# Nanobody design against a Clp R domain

The target was a Clp R domain-containing protein from Actinomycetota.

Target sequence: MFERFTEGARQVVVLAQDEARKLCHHYIGTEHLLLGLLVEGRGPAAQVLDERGLRAADLRRRILLIVGGEGLDPEALATLGIDLDEVRRATESAFGPGALDSTGRKPPTGHIPFTPRAKKVLELSLREAQRLQHGSIGTGHILLGLIREGKGVAAKVLADVGCDLDGLRDDITRMIEPTTE

Starting nanobody, numbered sequentially along the chain: QVQLVESGGGLVQAGGSLTLSCVASGRLFELLTMGWFRQAPGKEREFVAAIIGITGSTNYADSVKGRFTISRDDAKNTVYLQMNSLKPEETAVYYCAASESVTVSPRDEDYDYWGQGTQVTVSS

Structure prediction before any mutation:
């Protein structure tokens, strides 16, 4: 018995790449997975997020305020493996305000790699599907993985809007737990 | 659809090394498990190695442990098989395979997509 990503979950990953490209980011971070969940719009994750008033346009704006339109260097993020606020603070302390804003000004073409935290979200989504004894990894499991990862830009954005993460986790678990898909 | 294209096969002396490559089409390579299988003339296709995209977990056939290494470069949609200390009995057609399931299964029926194969010949 082997877990598979559902069609909706695969679409979330495709849309996350498209969102990163639109923002001229050269990486797929946790924030792009969060946008992908909202833009996908059909699965249980989108439903729970929508019920809390979360909208892709507002979250995209907040992401740009945190990381800028050019995005962060994917290699630097992977190397440091640390809290995004710490990287931004350290970089701007060393190189001046707005130093991170000067990277990635051109839209990326071709493949866009995942950050280590974004890959962790996908790994945790597998662990959540396994914990719930589900045979598939759906959009709800990706949302659970996002909450469980807890340290990336997605987590910061959710905290900034005052999202009750414990309540969000409970709502999505209740929605998907009865199924043995 | 995922299309898989192998390269890197050829003739090598016993004890030598070869690196096989497999390029996958598509935007979801990181979600795929990638594997290598081989088939010697007159024999069943057998498992060599596999690697899960999202976790990096690997599995190797006992006969190749310590000598072969599977790796992936997600930026290039490519999986590699580094084969060291090759033996004449490892002469076979080597196939790249991919699964949409999160598995390092040694069973060929658990893989959804297959390449055309590349010949590896190990001379005595």
């Amino acid at each position: 018995m082997f877990e598979r990503f559902t069609e909706g979950a695969r679409q979330v990953v495709v849309l996350a790449q498209d969102e990163a490209r639109k923002l001229c980011h050269h990486y797929i971070g946790t924030e792009h997975l969060l946008l992908g969940l909202l833009v996908e719009g059909r699965g249980p994750a989108a439903q729970v997020l929508d019920e809390r008033g979360l909208r892709a346009a507002d979250l995209r704006r907040r992401i740009l305020l945190i990381v800028g339109g050019e995005g962060l260097d994917p290699e630097a993020l992977a190397t440091l493996g640390i809290d995004l606020d710490e990287v931004r603070r350290a970089t701007e302390s060393a190189f001046g305000p707005g130093a991170l804003d000067s990277t990635g000004r051109k839209p990326p073409t071709g493949h866009i790699p995942f950050t280590p935290r974004a890959k962790k979200v996908l790994e945790l989504s597998l662990r959540e599907a396994q914990r719930l004894q589900h045979g598939s990894i759906g959009t709800g499991h990706i949302l659970l993985g996002l909450i469980r990862e807890g340290k990336g830009v997605a987590a910061k954005v959710l905290a900034d809007v005052g999202c009750d993460l414990d309540g969000l986790r409970d709502d999505i678990t209740r929605m998907i737990e009865p199924t043995t898909e | 659809q995922v299309q898989l294209v192998e390269s890197g096969g050829g003739l090598v002396q016993a004890g030598g090394s070869l690196t096989l490559s497999c390029v996958a089409s598509g935007r979801l390579f990181e979600l795929l498990t990638m594997g290598w299988f081989r088939q010697a003339p007159g024999k069943e296709r057998e498992f060599v190695a596999a690697i899960i995209g999202i976790t990096g977990s690997t599995n190797y056939a006992d006969s190749v442990k310590g000598r072969f290494t599977i790796s992936r470069d997600d930026a290039k949609n490519t999986v590699y098989l580094q084969m060291n200390s090759l033996k004449p009995e490892e002469t076979a057609v080597y196939y790249c395979a991919a699964s949409e399931s999160v598995t390092v299964s040694p069973r060929d029926e658990d893989y959804d997509y297959w390449g055309q194969g590349t010949q590896v010949t190990v001379s005595s």

All structures and binding outcomes here were computed, and none was measured.

## CDR1, CDR2 and the target's helices

Swapping in L28→Q + L31→F + D110→E gave a much weaker predicted binder than the starting design, which remained the running best. In CDR1, L28 had rested against target R10, V13 and V14. Glutamine hydrogen-bonded to R10 but left both valines, a likely poor trade on a nonpolar patch. F31 reached target R10 and V13 as well as F5, and E110 in CDR3 kept the contact with target F2. Binder R27 lost its salt bridge to target D18, and binder E30 lost target H111 and F114.

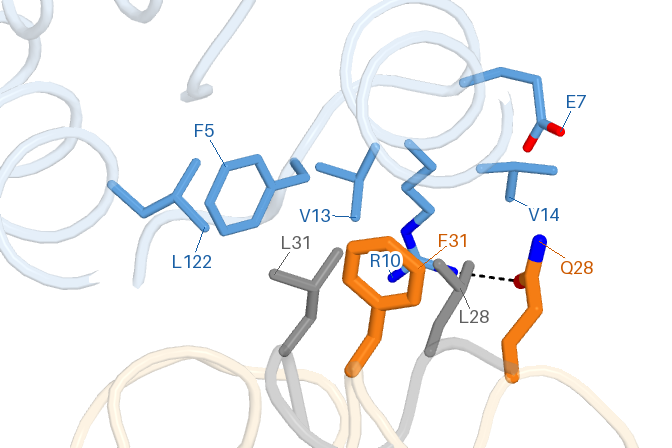
L31→F and L28→Q near target F5, R10, V13 and V14, with old side chains in gray, new ones in orange and target residues in blue. Each close-up shows one of several predicted models, with close polar atoms joined by dashes; the discussion ignores those that don't recur across predictions.

T55→E, compared with the running best, was predicted to reduce affinity. Both threonine and glutamate at this CDR2 position lay against target E123. The contact survived, but it now brought two negative charges together, which probably explains the decline.

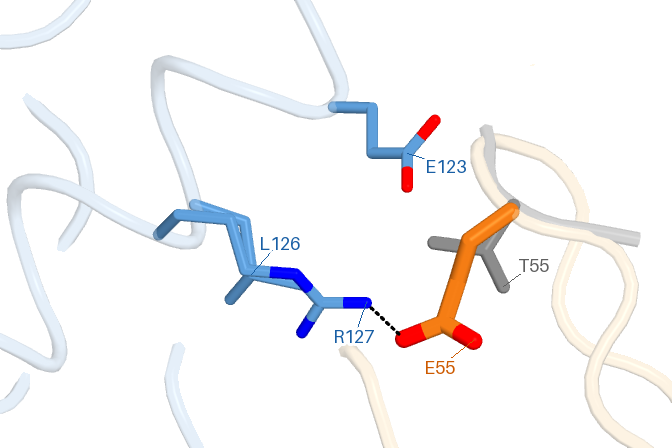
T55→E beside target E123, L126 and R127.

By the model's reckoning, L28→I + D110→Y + D112→G made a far weaker binder than the running best. Isoleucine, though as hydrophobic as leucine, branches closer to the backbone and retained only target V14. Y110 still met target F2, but glycine at 112 abolished a salt bridge to target R4. Binder S101 also lost R4, and binder S105 lost F2. Either the CDR1 or the CDR3 losses could have been responsible.

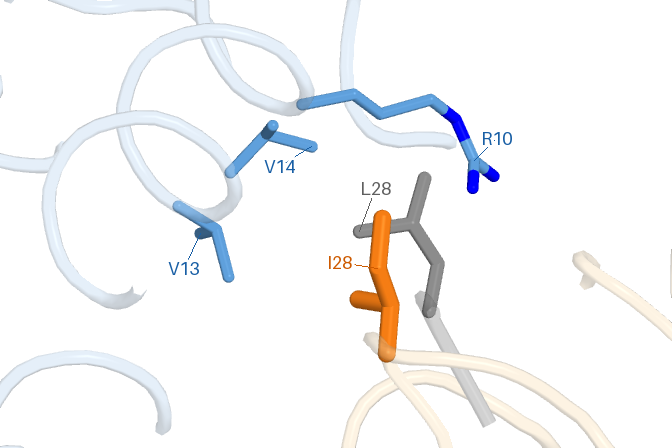
L28→I beside target R10, V13 and V14.

## CDR3 and the target's N-terminal loop

Modeled next was S101→N + V102→I + T103→Y, which appeared to impair binding severely. N101 gave up serine's hydrogen bond to target R4 and leaned on F2 instead. I102 kept the backbone hydrogen bond to target E3, but contacted E3, R4 and F5 in place of L126. Y103 stayed on target F2, while binder S105 left it. Three larger side chains in a row may have fitted poorly against this loop.

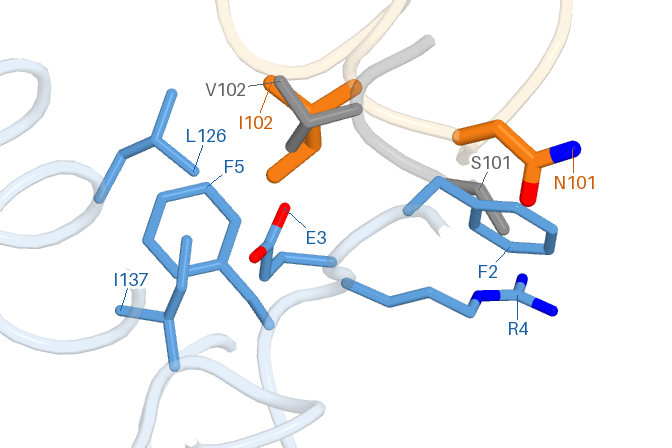
V102→I and S101→N among target F2, E3, R4, F5 and L126.

For T55→D + E100→D + V102→P, predicted affinity fell far below the running best, and the nanobody shifted on the target. D55 no longer held target E123, and D100 formed its salt bridge with target K119 instead of R4. P102 moved to target I28 and lost the backbone hydrogen bond to E3. Proline has no amide hydrogen and restricts the backbone, so it may have disrupted that pairing, although its effect was not tested alone.

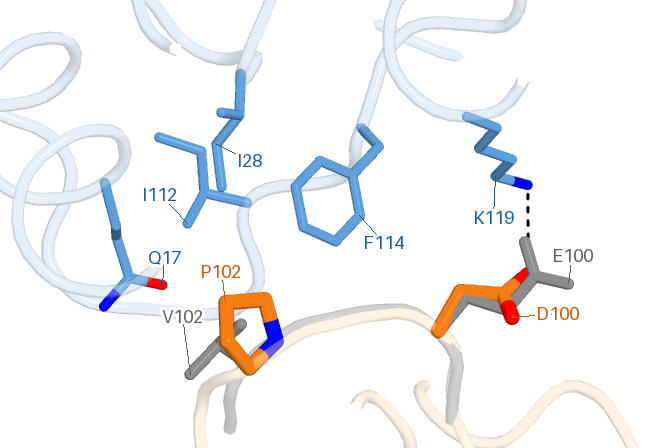
V102→P and E100→D, with the old binder laid onto the new pose, near target I28, F114 and K119.

## CDR1 and CDR3 around target F5

Swapping in L31→T left a much weaker predicted binder. Threonine still touched target F5, but it is shorter and more polar than leucine and presumably covered the ring less well. The effects reached CDR3, where E100 lost its salt bridge and S101 its hydrogen bond to target R4, while V102 gained target I137.

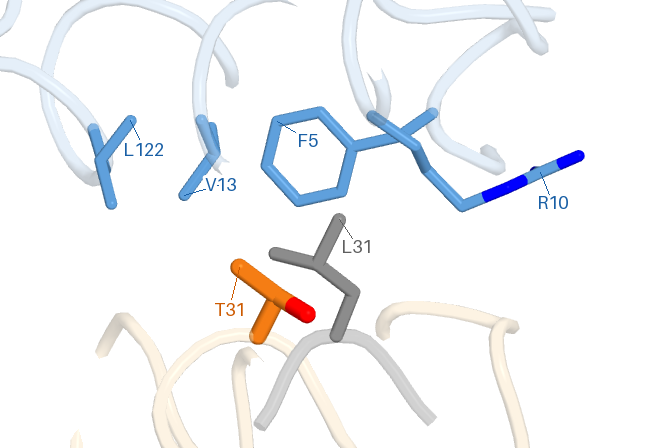
L31→T beside target F5, R10, V13 and L122.

E100→Y + S101→G + V102→G, compared with the running best, was predicted to enhance affinity, and all three mutations were carried forward. Y100 exchanged the salt bridge with target R4 for a backbone-to-backbone hydrogen bond with F5 and contact with R10. G101 gave up the hydrogen bond to R4 and only brushed the target's loop, while G102 kept the backbone bond to target E3.

CDR3 was now paired with the target's backbone at both E3 and F5. The flexible glycines may have allowed this, but the credit belonged to the three mutations together. Elsewhere, binder L31 gained target R10 and framework A75 gained target H111. Binder E30 lost its hydrogen bond to H111, and binder I54 moved from target F5 and L126 to K119.

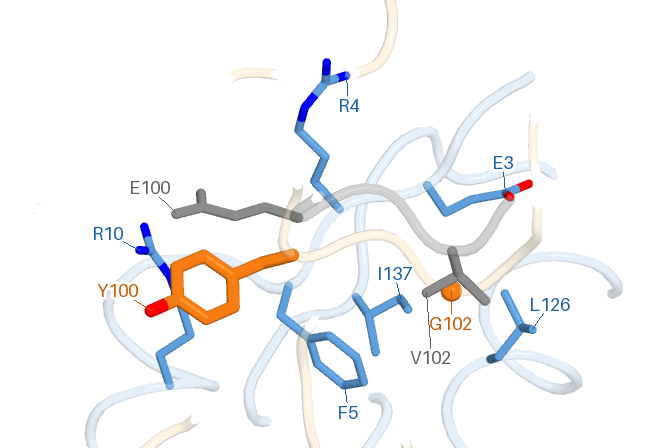
V102→G and E100→Y near target E3, R4, F5 and R10.

By the model's reckoning, R27→H + Y100→E + T103→L bound far more weakly than the new running best. No reliable placement emerged, so the new contacts could not be read. The mutations removed the arginine that paired with target D18 and the tyrosine that lay against target R10, whereas T103 had only grazed the target.

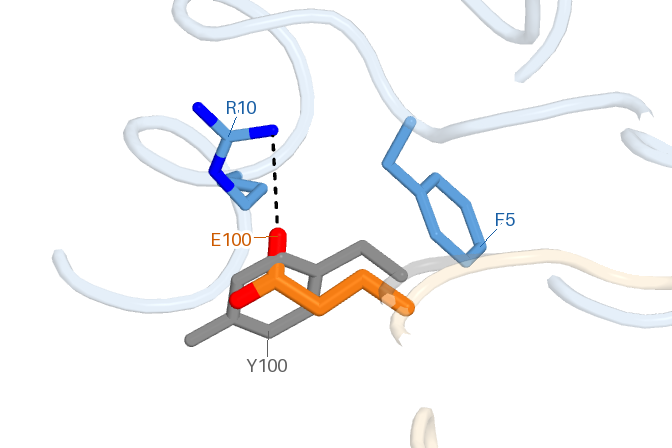
Y100→E with target F5 and R10.

G101→P, modeled on its own, appeared to impair binding severely. Proline made closer contact with target F2 than glycine had, but three more distant contacts disappeared: binder R27's backbone hydrogen bond to target Q17, binder L31 with target R10, and binder I54 with target K119. A rigid residue between the two backbone-paired positions plausibly altered how the whole nanobody sat.

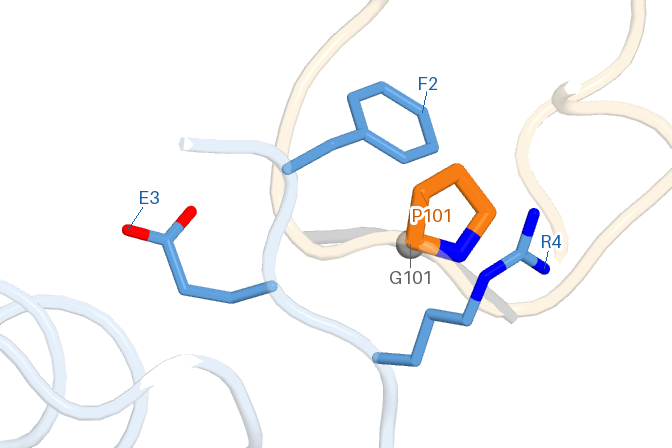
G101→P beside target F2, E3 and R4.

## The flanks of CDR1 and CDR3

For R27→Y + T103→H + E109→G, predicted affinity dropped steeply from the running best. Y27 rested on target V14, without arginine's salt bridge to D18 or the backbone hydrogen bond to Q17. H103 settled against target F2, and position 109 remained only marginally in touch with target R4. Binder L31 and A75 lost target R10 and H111, respectively. The missing charge pair was a plausible cause, though not an isolated one.

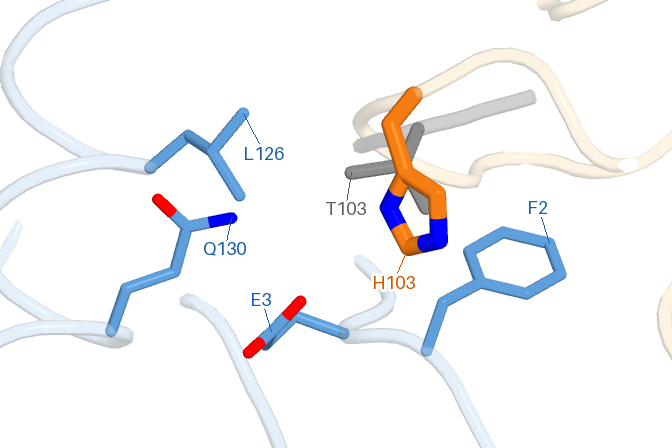
T103→H near target F2, E3, L126 and Q130.

Swapping in Y111→E produced a much weaker predicted binder. This CDR3 tyrosine had scarcely reached target R4, and glutamate came into contact with it without forming a salt bridge. Binder T103 gained target F2, but binder L31, I54 and A75 lost target R10, K119 and H111, respectively. The local contact did not explain the result; the tyrosine may have supported the shape of CDR3.

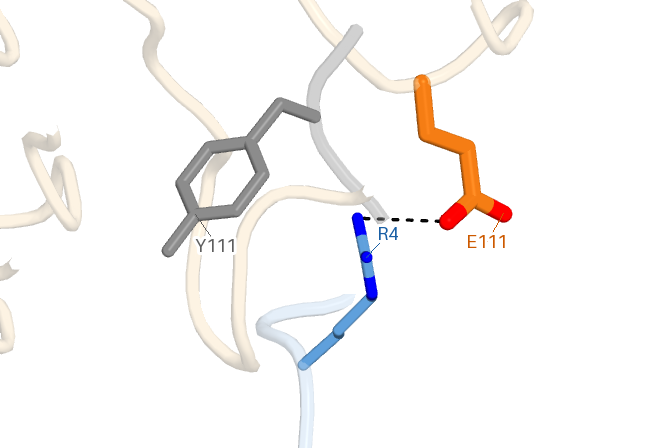
Y111→E beside target R4, with the old binder laid onto the new pose.

R27→Q + G101→L + G102→I, compared with the running best, was predicted to reduce affinity. L101 lay against target F2 and R4, while I102 kept the backbone bond to target E3 and reached F5, L126 and I137. Against these gains, neutral Q27 lost the bonds to target Q17 and D18, and binder L31, A75 and S99 lost target R10, H111 and F2, respectively. The added hydrophobic contact apparently did not make up for the other changes.

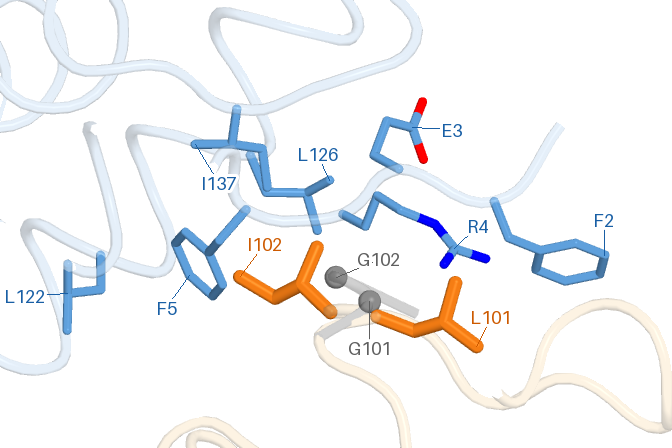
G102→I and G101→L among target F2, E3, R4, F5, L126 and I137.

By the model's reckoning, L28→T + L31→F + Y100→G was a far weaker binder than the running best, and its position on the target was too uncertain to interpret. All three original side chains had touched target R10, and both leucines had touched V13. Replacing them together may have dismantled one shared patch.

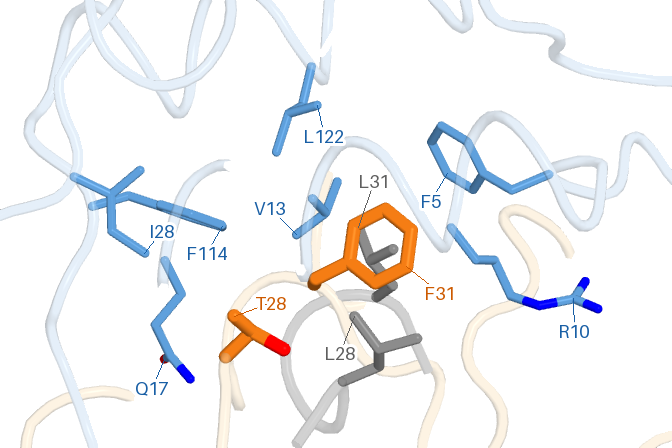
L31→F and L28→T with target F5, R10 and V13.

## CDR2 and CDR3 on the target's loop and helices

I52→S, modeled next, appeared to enhance binding and was carried forward into the running best. Neither isoleucine nor serine at this CDR2 position made steady contact with the target. Nearby, however, binder I54 left target K119 and returned to F5 and L126, which are better partners for a hydrophobic side chain. The effect was probably indirect, with the smaller serine letting CDR2 settle differently.

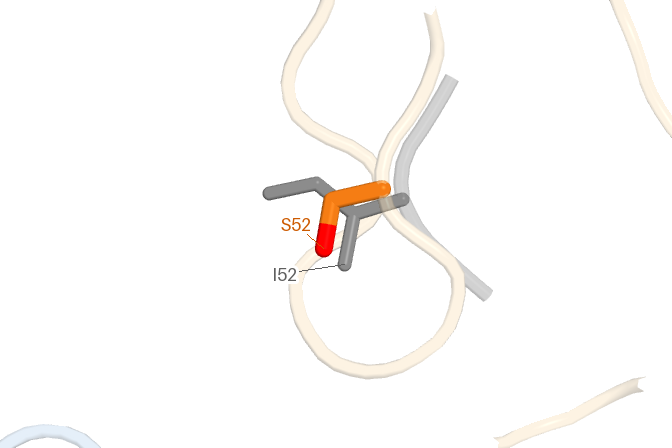
I52→S, with no target residue close enough to be drawn.

For Y100→L, predicted affinity fell far below the running best. Leucine preserved both the backbone bond to target F5 and the contact with R10. Binder E30 and G53 gained hydrogen bonds to target H111 and K119, respectively, but binder L31 lost target R10, A75 lost H111, and S99 lost its hydrogen bond to R4. The backbone pairing alone thus seemed insufficient. An aromatic ring can lie flat against an arginine, and tyrosine may have suited R10 for that reason.

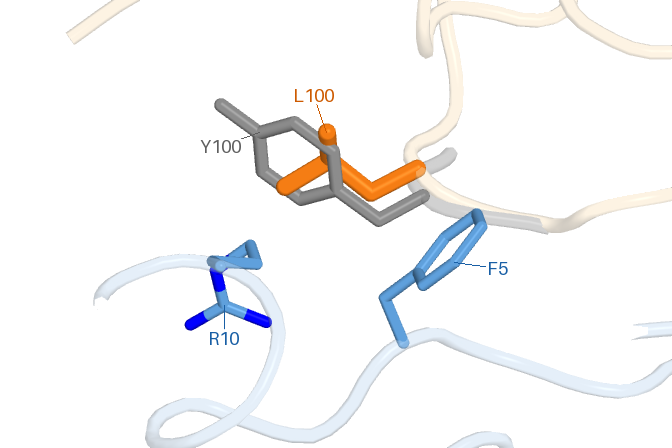
Y100→L beside target F5 and R10.

Swapping in G101→Y + S105→R + D110→Q gave a weaker predicted binder. Y101 touched target F2 and hydrogen-bonded to R4, while R105 added a salt bridge to target E3 and a hydrogen bond to the backbone of M1. However, Q110 lost the backbone hydrogen bond to R4 and most of its contact with F2, and binder S99 lost both of those target residues. The new interactions seemed to displace existing ones.

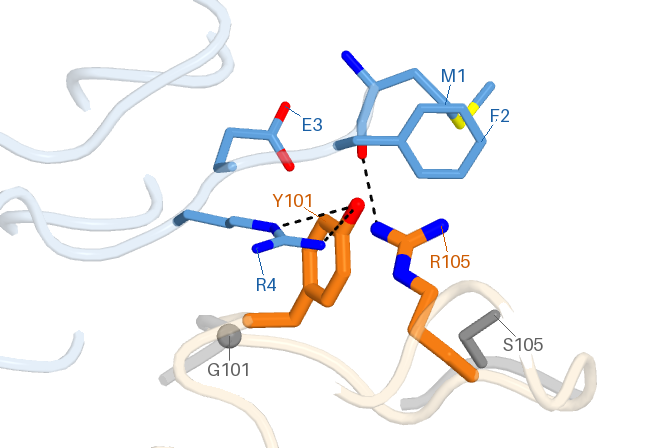
G101→Y and S105→R near target M1, F2, E3 and R4.

## The whole interface

The best design overall carried I52→S + E100→Y + S101→G + V102→G. It was predicted to bind far better than the starting design, and its interface was modeled with confidence.

Final sequence: QVQLVESGGGLVQAGGSLTLSCVASGRLFELLTMGWFRQAPGKEREFVAAISGITGSTNYADSVKGRFTISRDDAKNTVYLQMNSLKPEETAVYYCAASYGGTVSPRDEDYDYWGQGTQVTVSS

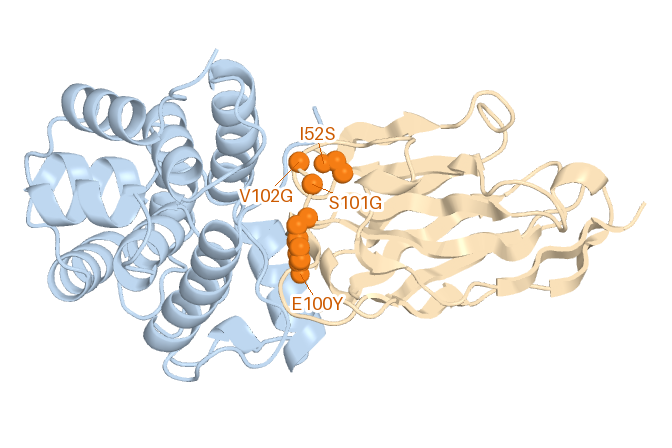
The final complex, with the target in pale blue, the binder in pale orange and the side chains that differ from the start as orange spheres.

On the target's N-terminal loop, the predictions favored backbone pairing, from binder position 100 to target F5 and from 102 to target E3. Tyrosine suited position 100, against target R10, and glycines served at 101 and 102, although they were introduced only together with that tyrosine. Binder S99, S105 and D110 surrounded target F2, while S99, D110 and D112 held target R4 through hydrogen bonds and a salt bridge.

On the helices, the predictions favored leucines at binder 28 and 31 for the patch spanning target R10, V13, V14 and neighboring F5. They also favored arginine at 27 for target Q17 and D18, though positions 27 and 28 were never changed alone. In CDR2, hydrophobic I54 covered target F5, L122 and L126, with a small serine nearby at 52 and neutral T55 facing target E123.

The single mutations to avoid, by prediction, were threonine at binder 31, glutamate at 55 or 111, leucine at 100 and proline at 101. Bulkier residues at 101 to 103, tried in combinations, often added contacts but never improved predicted binding.